Student: An arginine on one helix of this target meets a cluster of acidic binder side chains. The target is the BRCT domain of DNA ligase from Buchnera aphidicola subsp. Baizongia pistaciae, and its partner is an 80-residue minibinder.

Target sequence: DNNNTLFRKKIVFSGSFSNFSRSKIIELSKKLGIIVVSSVSKSVDYIIIGKKPGRKLIKAKKFSIPGIYEKEFLNIINVYL

Starting binder: NPDSVDKLLDRLEDFFNQYVYGLESKNYSADEIEYMFFELISDLKRKFRNLPSYTRKERIEFIRAIREGERIIEEYKRSQ

Tutor: Every structure and outcome here is a computed prediction, untested by experiment. Each design is built on the best so far, the incumbent, and compared with it. Residues belong to the binder unless we call them the target's.

Student: Asp14, on the first helix, forms salt bridges with target Arg22 and Lys56, and Gln18 rests against that same arginine. Is predicted binding gained or reduced with D14F/Q18T?

Tutor: Greatly reduced. No reliable bound arrangement emerges. Phenylalanine cannot pair with positive charges as aspartate does, which is a likely cause, although Thr18 may contribute.

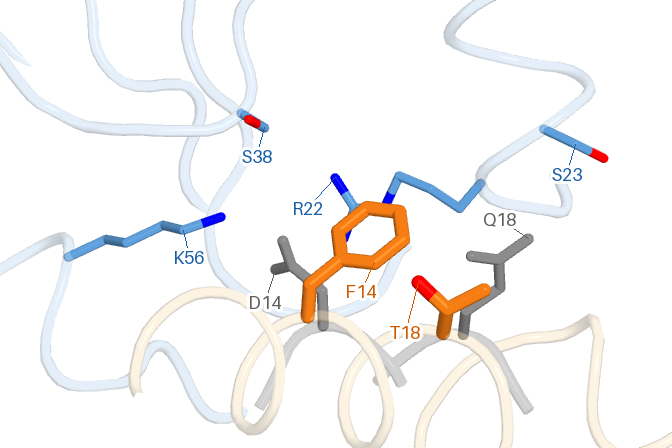
D14F/Q18T, with old side chains in gray, new ones in orange, and target Arg22, Ser23, Ser38 and Lys56 in blue. In every panel, a dashed line is a polar contact in that particular model; only those that persist from model to model count as bonds in the text.

Student: Tyr21 lies against target Lys52, and Leu23, in the following loop, against target Asn19 and Phe20. Is Y21S/L23G worth synthesizing for tighter binding?

Tutor: No, it is predicted to bind far worse, and its placement becomes uncertain. Shrinking both side chains probably removes surface that fits against the target's loops.

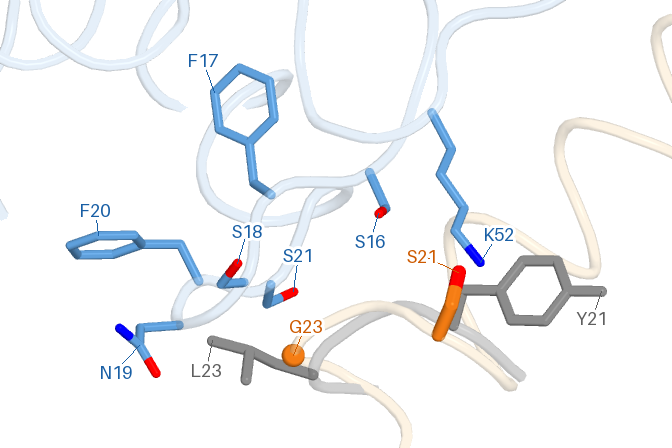
Y21S/L23G beside target Ser16 through Ser21 and Lys52.

Student: Asn17, on the first helix, touches target Gly15 and Ser16. Could N17S give a tighter hold?

Tutor: Yes, the modelled hold is tighter, and this becomes the incumbent. Ser17 touches only target Gly15, while Glu13 gains hydrogen bonds to target Ser14 and the backbone of target Lys56, also nestling against that lysine. A smaller side chain may let the helix settle better against the target's loop.

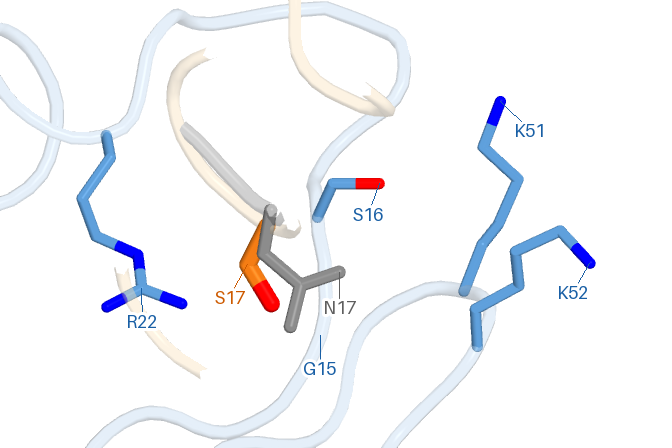
N17S near target Gly15, Ser16, Arg22 and Lys52.

Student: Arg64, on the third helix, has no lasting target contact. Is binding gained or reduced with R64A?

Tutor: Neither; predicted binding is about unchanged, so Arg64 stays. Alanine makes no lasting contact either. Asp6 stops resting on target Lys59, apparently at little cost.

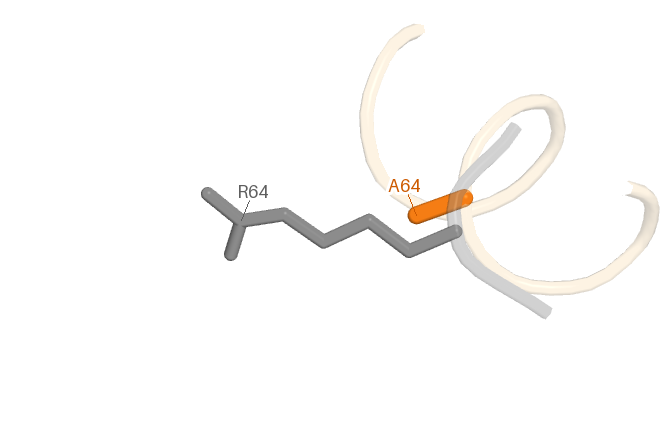
R64A, with no target residue close enough to draw.

Student: Ser17 touches target Gly15, while Ala30, on the second helix, is off the interface. Is S17N/A30P worth making?

Tutor: No, it is expected to bind worse. Asn17 again reaches target Ser16, and Glu13 loses its newly gained contacts. That suggests the asparagine is responsible, though proline could also disturb its helix.

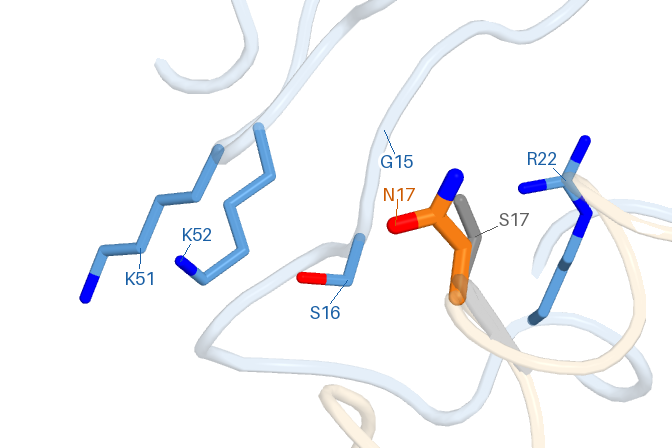
S17N near target Gly15, Ser16, Arg22 and Lys52.

Student: Could D14Q, replacing the aspartate that bridges target Arg22 and Lys56, tighten the hold?

Tutor: No, the predicted hold is far looser, with no dependable docking. Glutamine can hydrogen-bond, but it is neutral and longer. This lone replacement suggests that the site needs aspartate's charge, its short reach, or both.

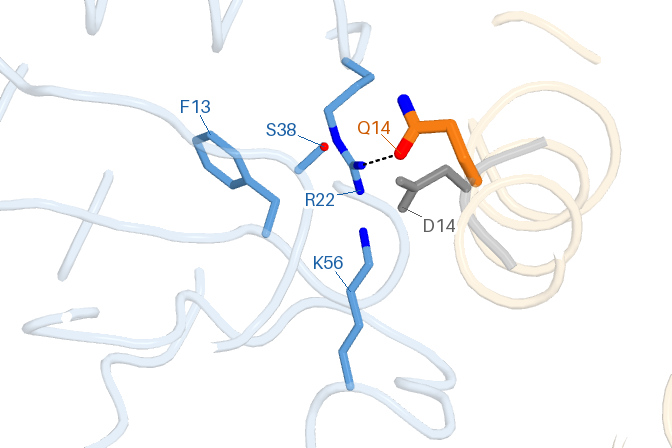
D14Q with target Phe13, Arg22, Ser38 and Lys56.

Student: In the binder's loop, Glu24 touches target Ser21 and hydrogen-bonds to target Ser23, while Ser25 has no steady partner. Is binding gained or reduced with E24D/S25G?

Tutor: Gained, in the prediction, and both replacements join the incumbent. Asp24 keeps the bond to target Ser23 and also bonds to the backbone of target Arg22 and Ser23. Gly25 has no steady partner. A shorter acid may suit that backbone, or glycine may help the loop turn; this pair cannot tell us which.

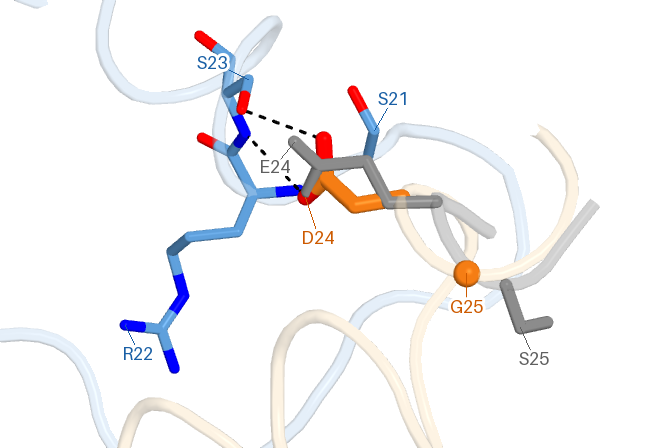
E24D/S25G beside target Ser21, Arg22 and Ser23.

Student: Neither Phe16 on the first helix nor Tyr35 on the second engages the target steadily. Is F16I/Y35R worth synthesizing?

Tutor: Yes, likely so: predicted binding improves, making this the incumbent. The new residues do not engage the target either, so contacts don't explain the gain. The binder's own packing may change.

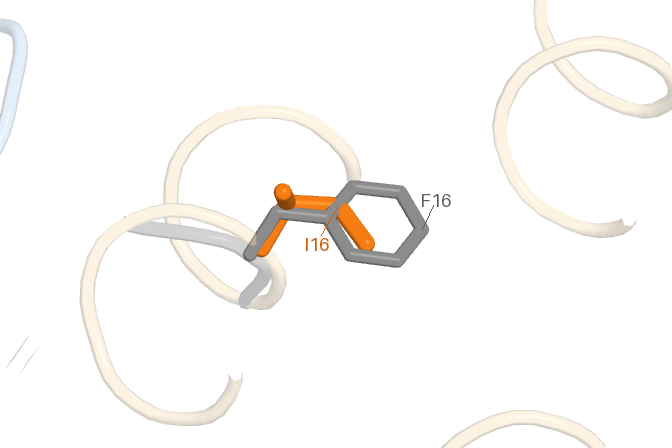
F16I, with no target residue within drawing range.

Student: Glu70 sits on the third helix, off the interface. Could E70K give a tighter hold?

Tutor: No, the computed hold stays similar, and Glu70 is kept. Lys70 also finds no target partner, which may be why reversing the charge matters little, although Tyr21 loses a hydrogen bond from its backbone to target Ser16.

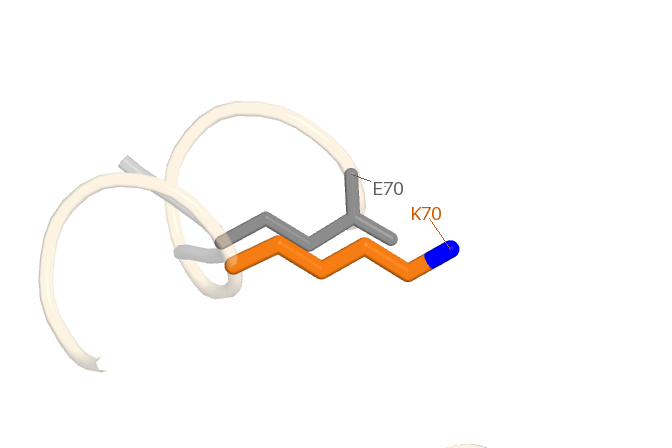
E70K, with no target residue near enough to show.

Student: Ile63, on that same helix, also lacks a steady target contact. Is binding gained or reduced with I63F?

Tutor: Neither, by prediction, so the incumbent stands. Phe63 remains off the interface, where the larger ring seems tolerated.

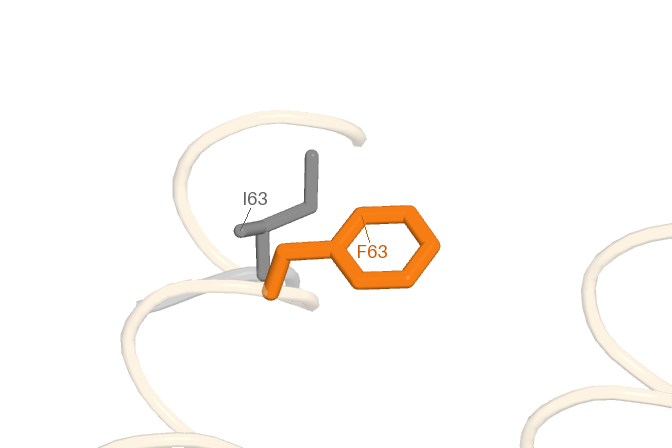
I63F, with no target residue close enough to draw.

Student: Ser17 still rests on target Gly15. Is S17N alone worth making?

Tutor: No, it is predicted to bind far worse. Asn17 touches target Gly15 and Ser16, but Tyr21's backbone loses its bond to the latter. Both returns to asparagine cost contacts elsewhere, suggesting that its bulk interferes with how the helix sits.

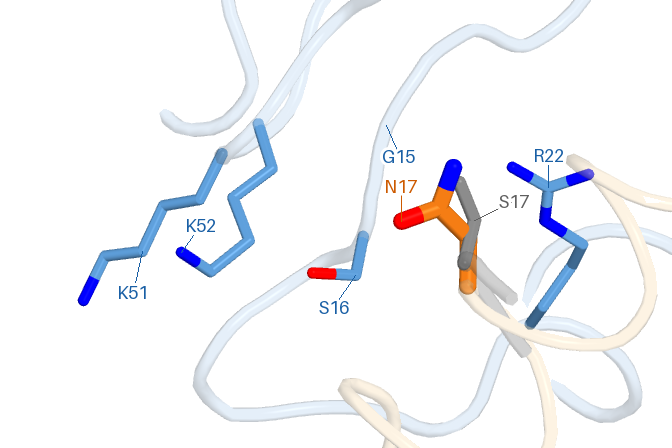
S17N beside target Gly15, Ser16, Arg22 and Lys52.

Student: Glu13, on the first helix, hydrogen-bonds to target Ser14 and the backbone of target Gly54, Arg55 and Lys56. Could E13D tighten the hold?

Tutor: No, the modelled hold is looser. Asp13 merely leans on target Arg55. Its charge is the same, but it is probably too short to reach the backbone amides that can donate hydrogen bonds to a carboxylate.

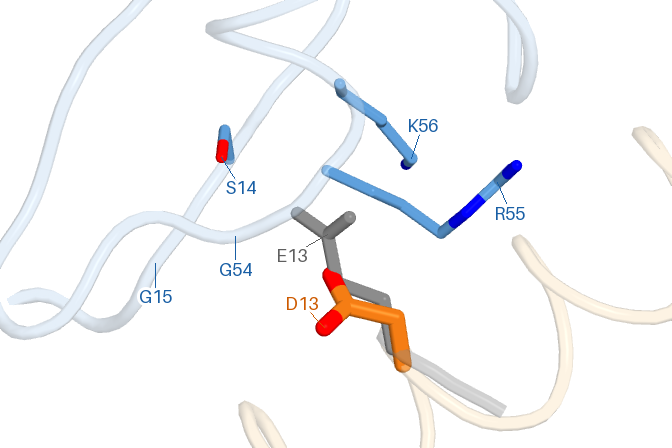
E13D with target Ser14, Gly54, Arg55 and Lys56.

Student: Ser17 meets target Gly15, and Asp24 bonds to target Arg22 and Ser23. Is binding gained or reduced with S17G/D24Y?

Tutor: Predicted binding drops sharply, and no trustworthy complex emerges. Glycine may destabilize the helix, and tyrosine may be too bulky for the aspartate's niche. Either could be responsible.

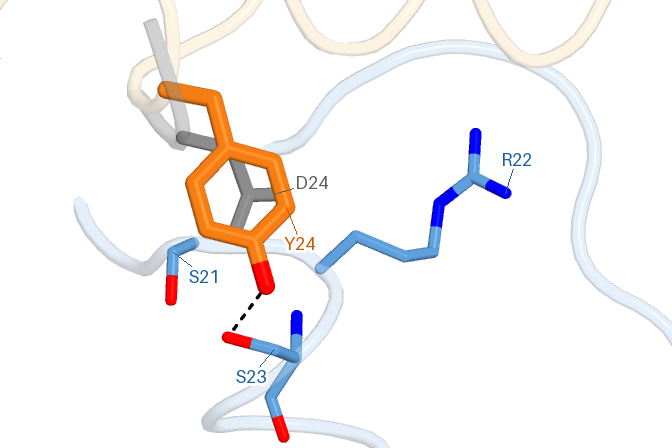
D24Y beside target Ser21, Arg22 and Ser23.

Student: Leu9, on the first helix, lies against target Arg55, and Asp14 pairs with target Arg22 and Lys56. Is L9F/D14A worth synthesizing?

Tutor: No, expected binding is far worse, with no well-defined placement. Alanine cannot form salt bridges, and the result matches the other designs lacking Asp14. The effect of Phe9 cannot be separated out.

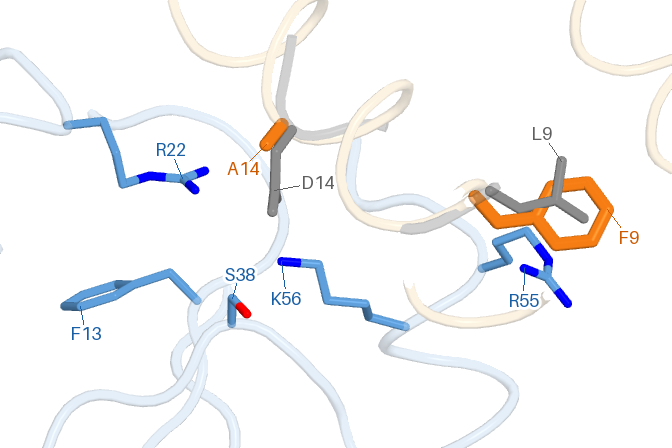
L9F/D14A with target Arg22, Arg55 and Lys56.

Student: Tyr21 touches target Lys52 and bonds through its backbone to target Ser16, while Leu23 covers target Asn19, Phe20 and Ser21. Could Y21R/L23F give a tighter hold?

Tutor: No, a looser one is predicted. Arg21 keeps those contacts but puts positive charge beside target Lys52. Phe23 adds contact with target Ser18 and a backbone-to-backbone hydrogen bond with target Phe17, while Asp24 shifts its bonding from target Ser23 to target Ser21. Repulsion or a displaced loop may outweigh the additions.

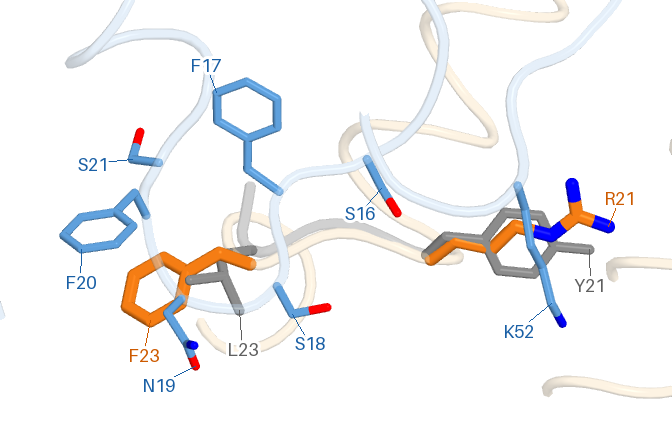
Y21R/L23F beside target Ser16 through Ser21 and Lys52.

Student: Asp24 bonds to target Ser23 and the backbone of target Arg22 and Ser23. Is binding gained or reduced with D24E?

Tutor: Neither; computed binding is about the same, and Asp24 stays. Glu24 keeps the bond to target Ser23 without the backbone bonds, so those seem dispensable. The earlier E24D/S25G gain may therefore owe something to Gly25.

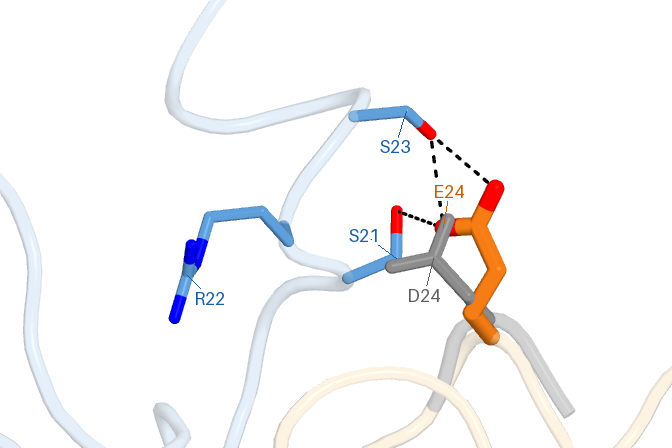
D24E beside target Ser21, Arg22 and Ser23.

Student: Asp6, early in the first helix, holds target Arg55 by a salt bridge and a backbone hydrogen bond, and touches target Lys59. Leu23 lies along target Asn19 through Ser21. Is D6I/L23Y worth making?

Tutor: No, it is predicted to bind far worse. Ile6 only grazes target Lys59. Tyr23 extends to target Ser18, and Asp24 trades a bond to target Ser23 for one to target Ser21. Both the lost charge pair and the bulkier loop residue are plausible causes.

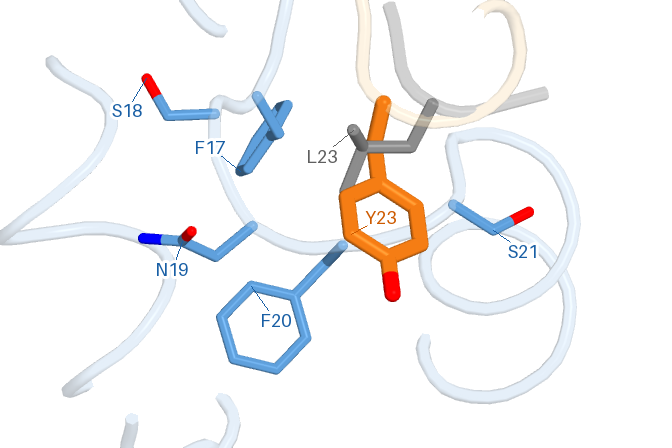
L23Y beside target Phe17 through Ser21.

Student: Asp10, on the first helix, pairs with target Arg55, hydrogen-bonds to target Ser39 and touches target Lys56. Could D10G/L23R, which also replaces that loop leucine, tighten the hold?

Tutor: No, the modelled hold is much looser. Gly10 just brushes target Ser38 and Lys56, and Asp6's backbone loses its bond to target Arg55. Arg23 keeps leucine's contacts, so losing the acid is the likelier cause, though it is not isolated.

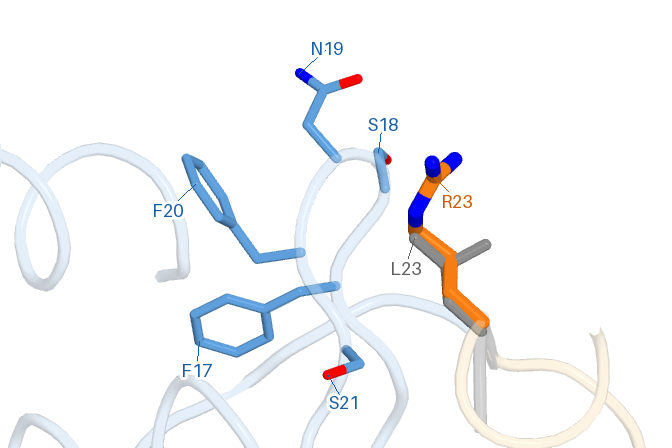
L23R beside target Phe17 through Ser21.

Student: With Asp6 pairing with target Arg55, and Asp24 bonding to target Arg22 and Ser23, is binding gained or reduced with D6W/D24Q?

Tutor: Greatly reduced, in the prediction. Trp6 scarcely reaches target Lys59, and Asp10 also loses its salt bridge to target Arg55. Gln24 keeps only the bond to target Ser23, as the tolerated Glu24 does. That points toward position 6, although losing the charge at 24 may matter too.

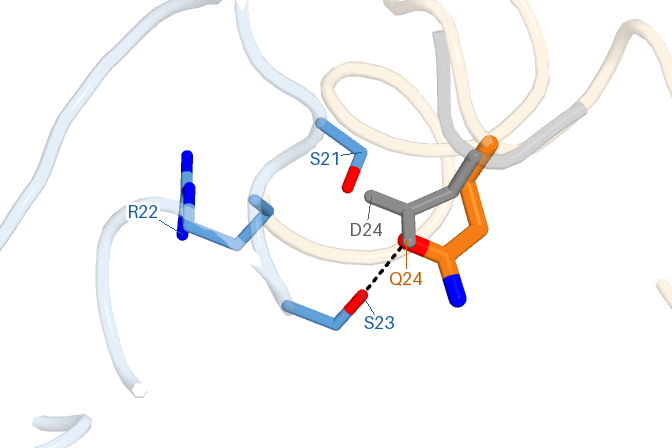
D24Q beside target Ser21, Arg22 and Ser23.

Student: Which design comes out best overall?

Tutor: The one carrying F16I/N17S/E24D/S25G/Y35R. It is predicted to bind far better than the start, with a confidently modelled interface.

Its sequence: NPDSVDKLLDRLEDFISQYVYGLDGKNYSADEIERMFFELISDLKRKFRNLPSYTRKERIEFIRAIREGERIIEEYKRSQ

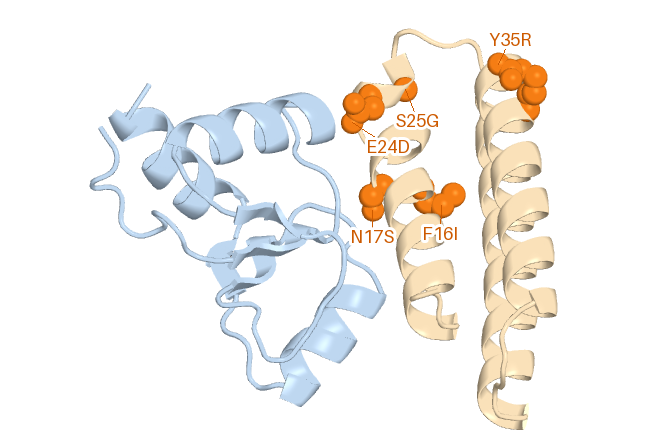
The whole final complex, with the target in pale blue, the binder in pale orange, and side chains that differ from the start as orange spheres.

Student: So what does this target want from a binder?

Tutor: The predictions favor an acidic helix face against the target's basic residues. Asp6 and Asp10, joined by Glu61 from the third helix, pair with target Arg55, while Asp14 bridges target Arg22 and Lys56. Position 13 favors glutamate, long enough to reach the target's backbone, and position 17 favors the small serine over asparagine.

Leu9, Gln18, Tyr21 and Leu23 supply the surrounding packing. In the loop, either acid serves at 24 when Gly25 follows. Ile16 and Arg35 are favored as a pair, for reasons the contacts leave open.

The predictions argue against replacing Asp14, shortening Glu13 or restoring Asn17. On the less certain evidence of paired replacements, they also disfavor removing the acids at 6 and 10, stripping the side chains at 21 and 23, putting aromatic rings at 23 or 24, and placing a positive charge beside target Lys52.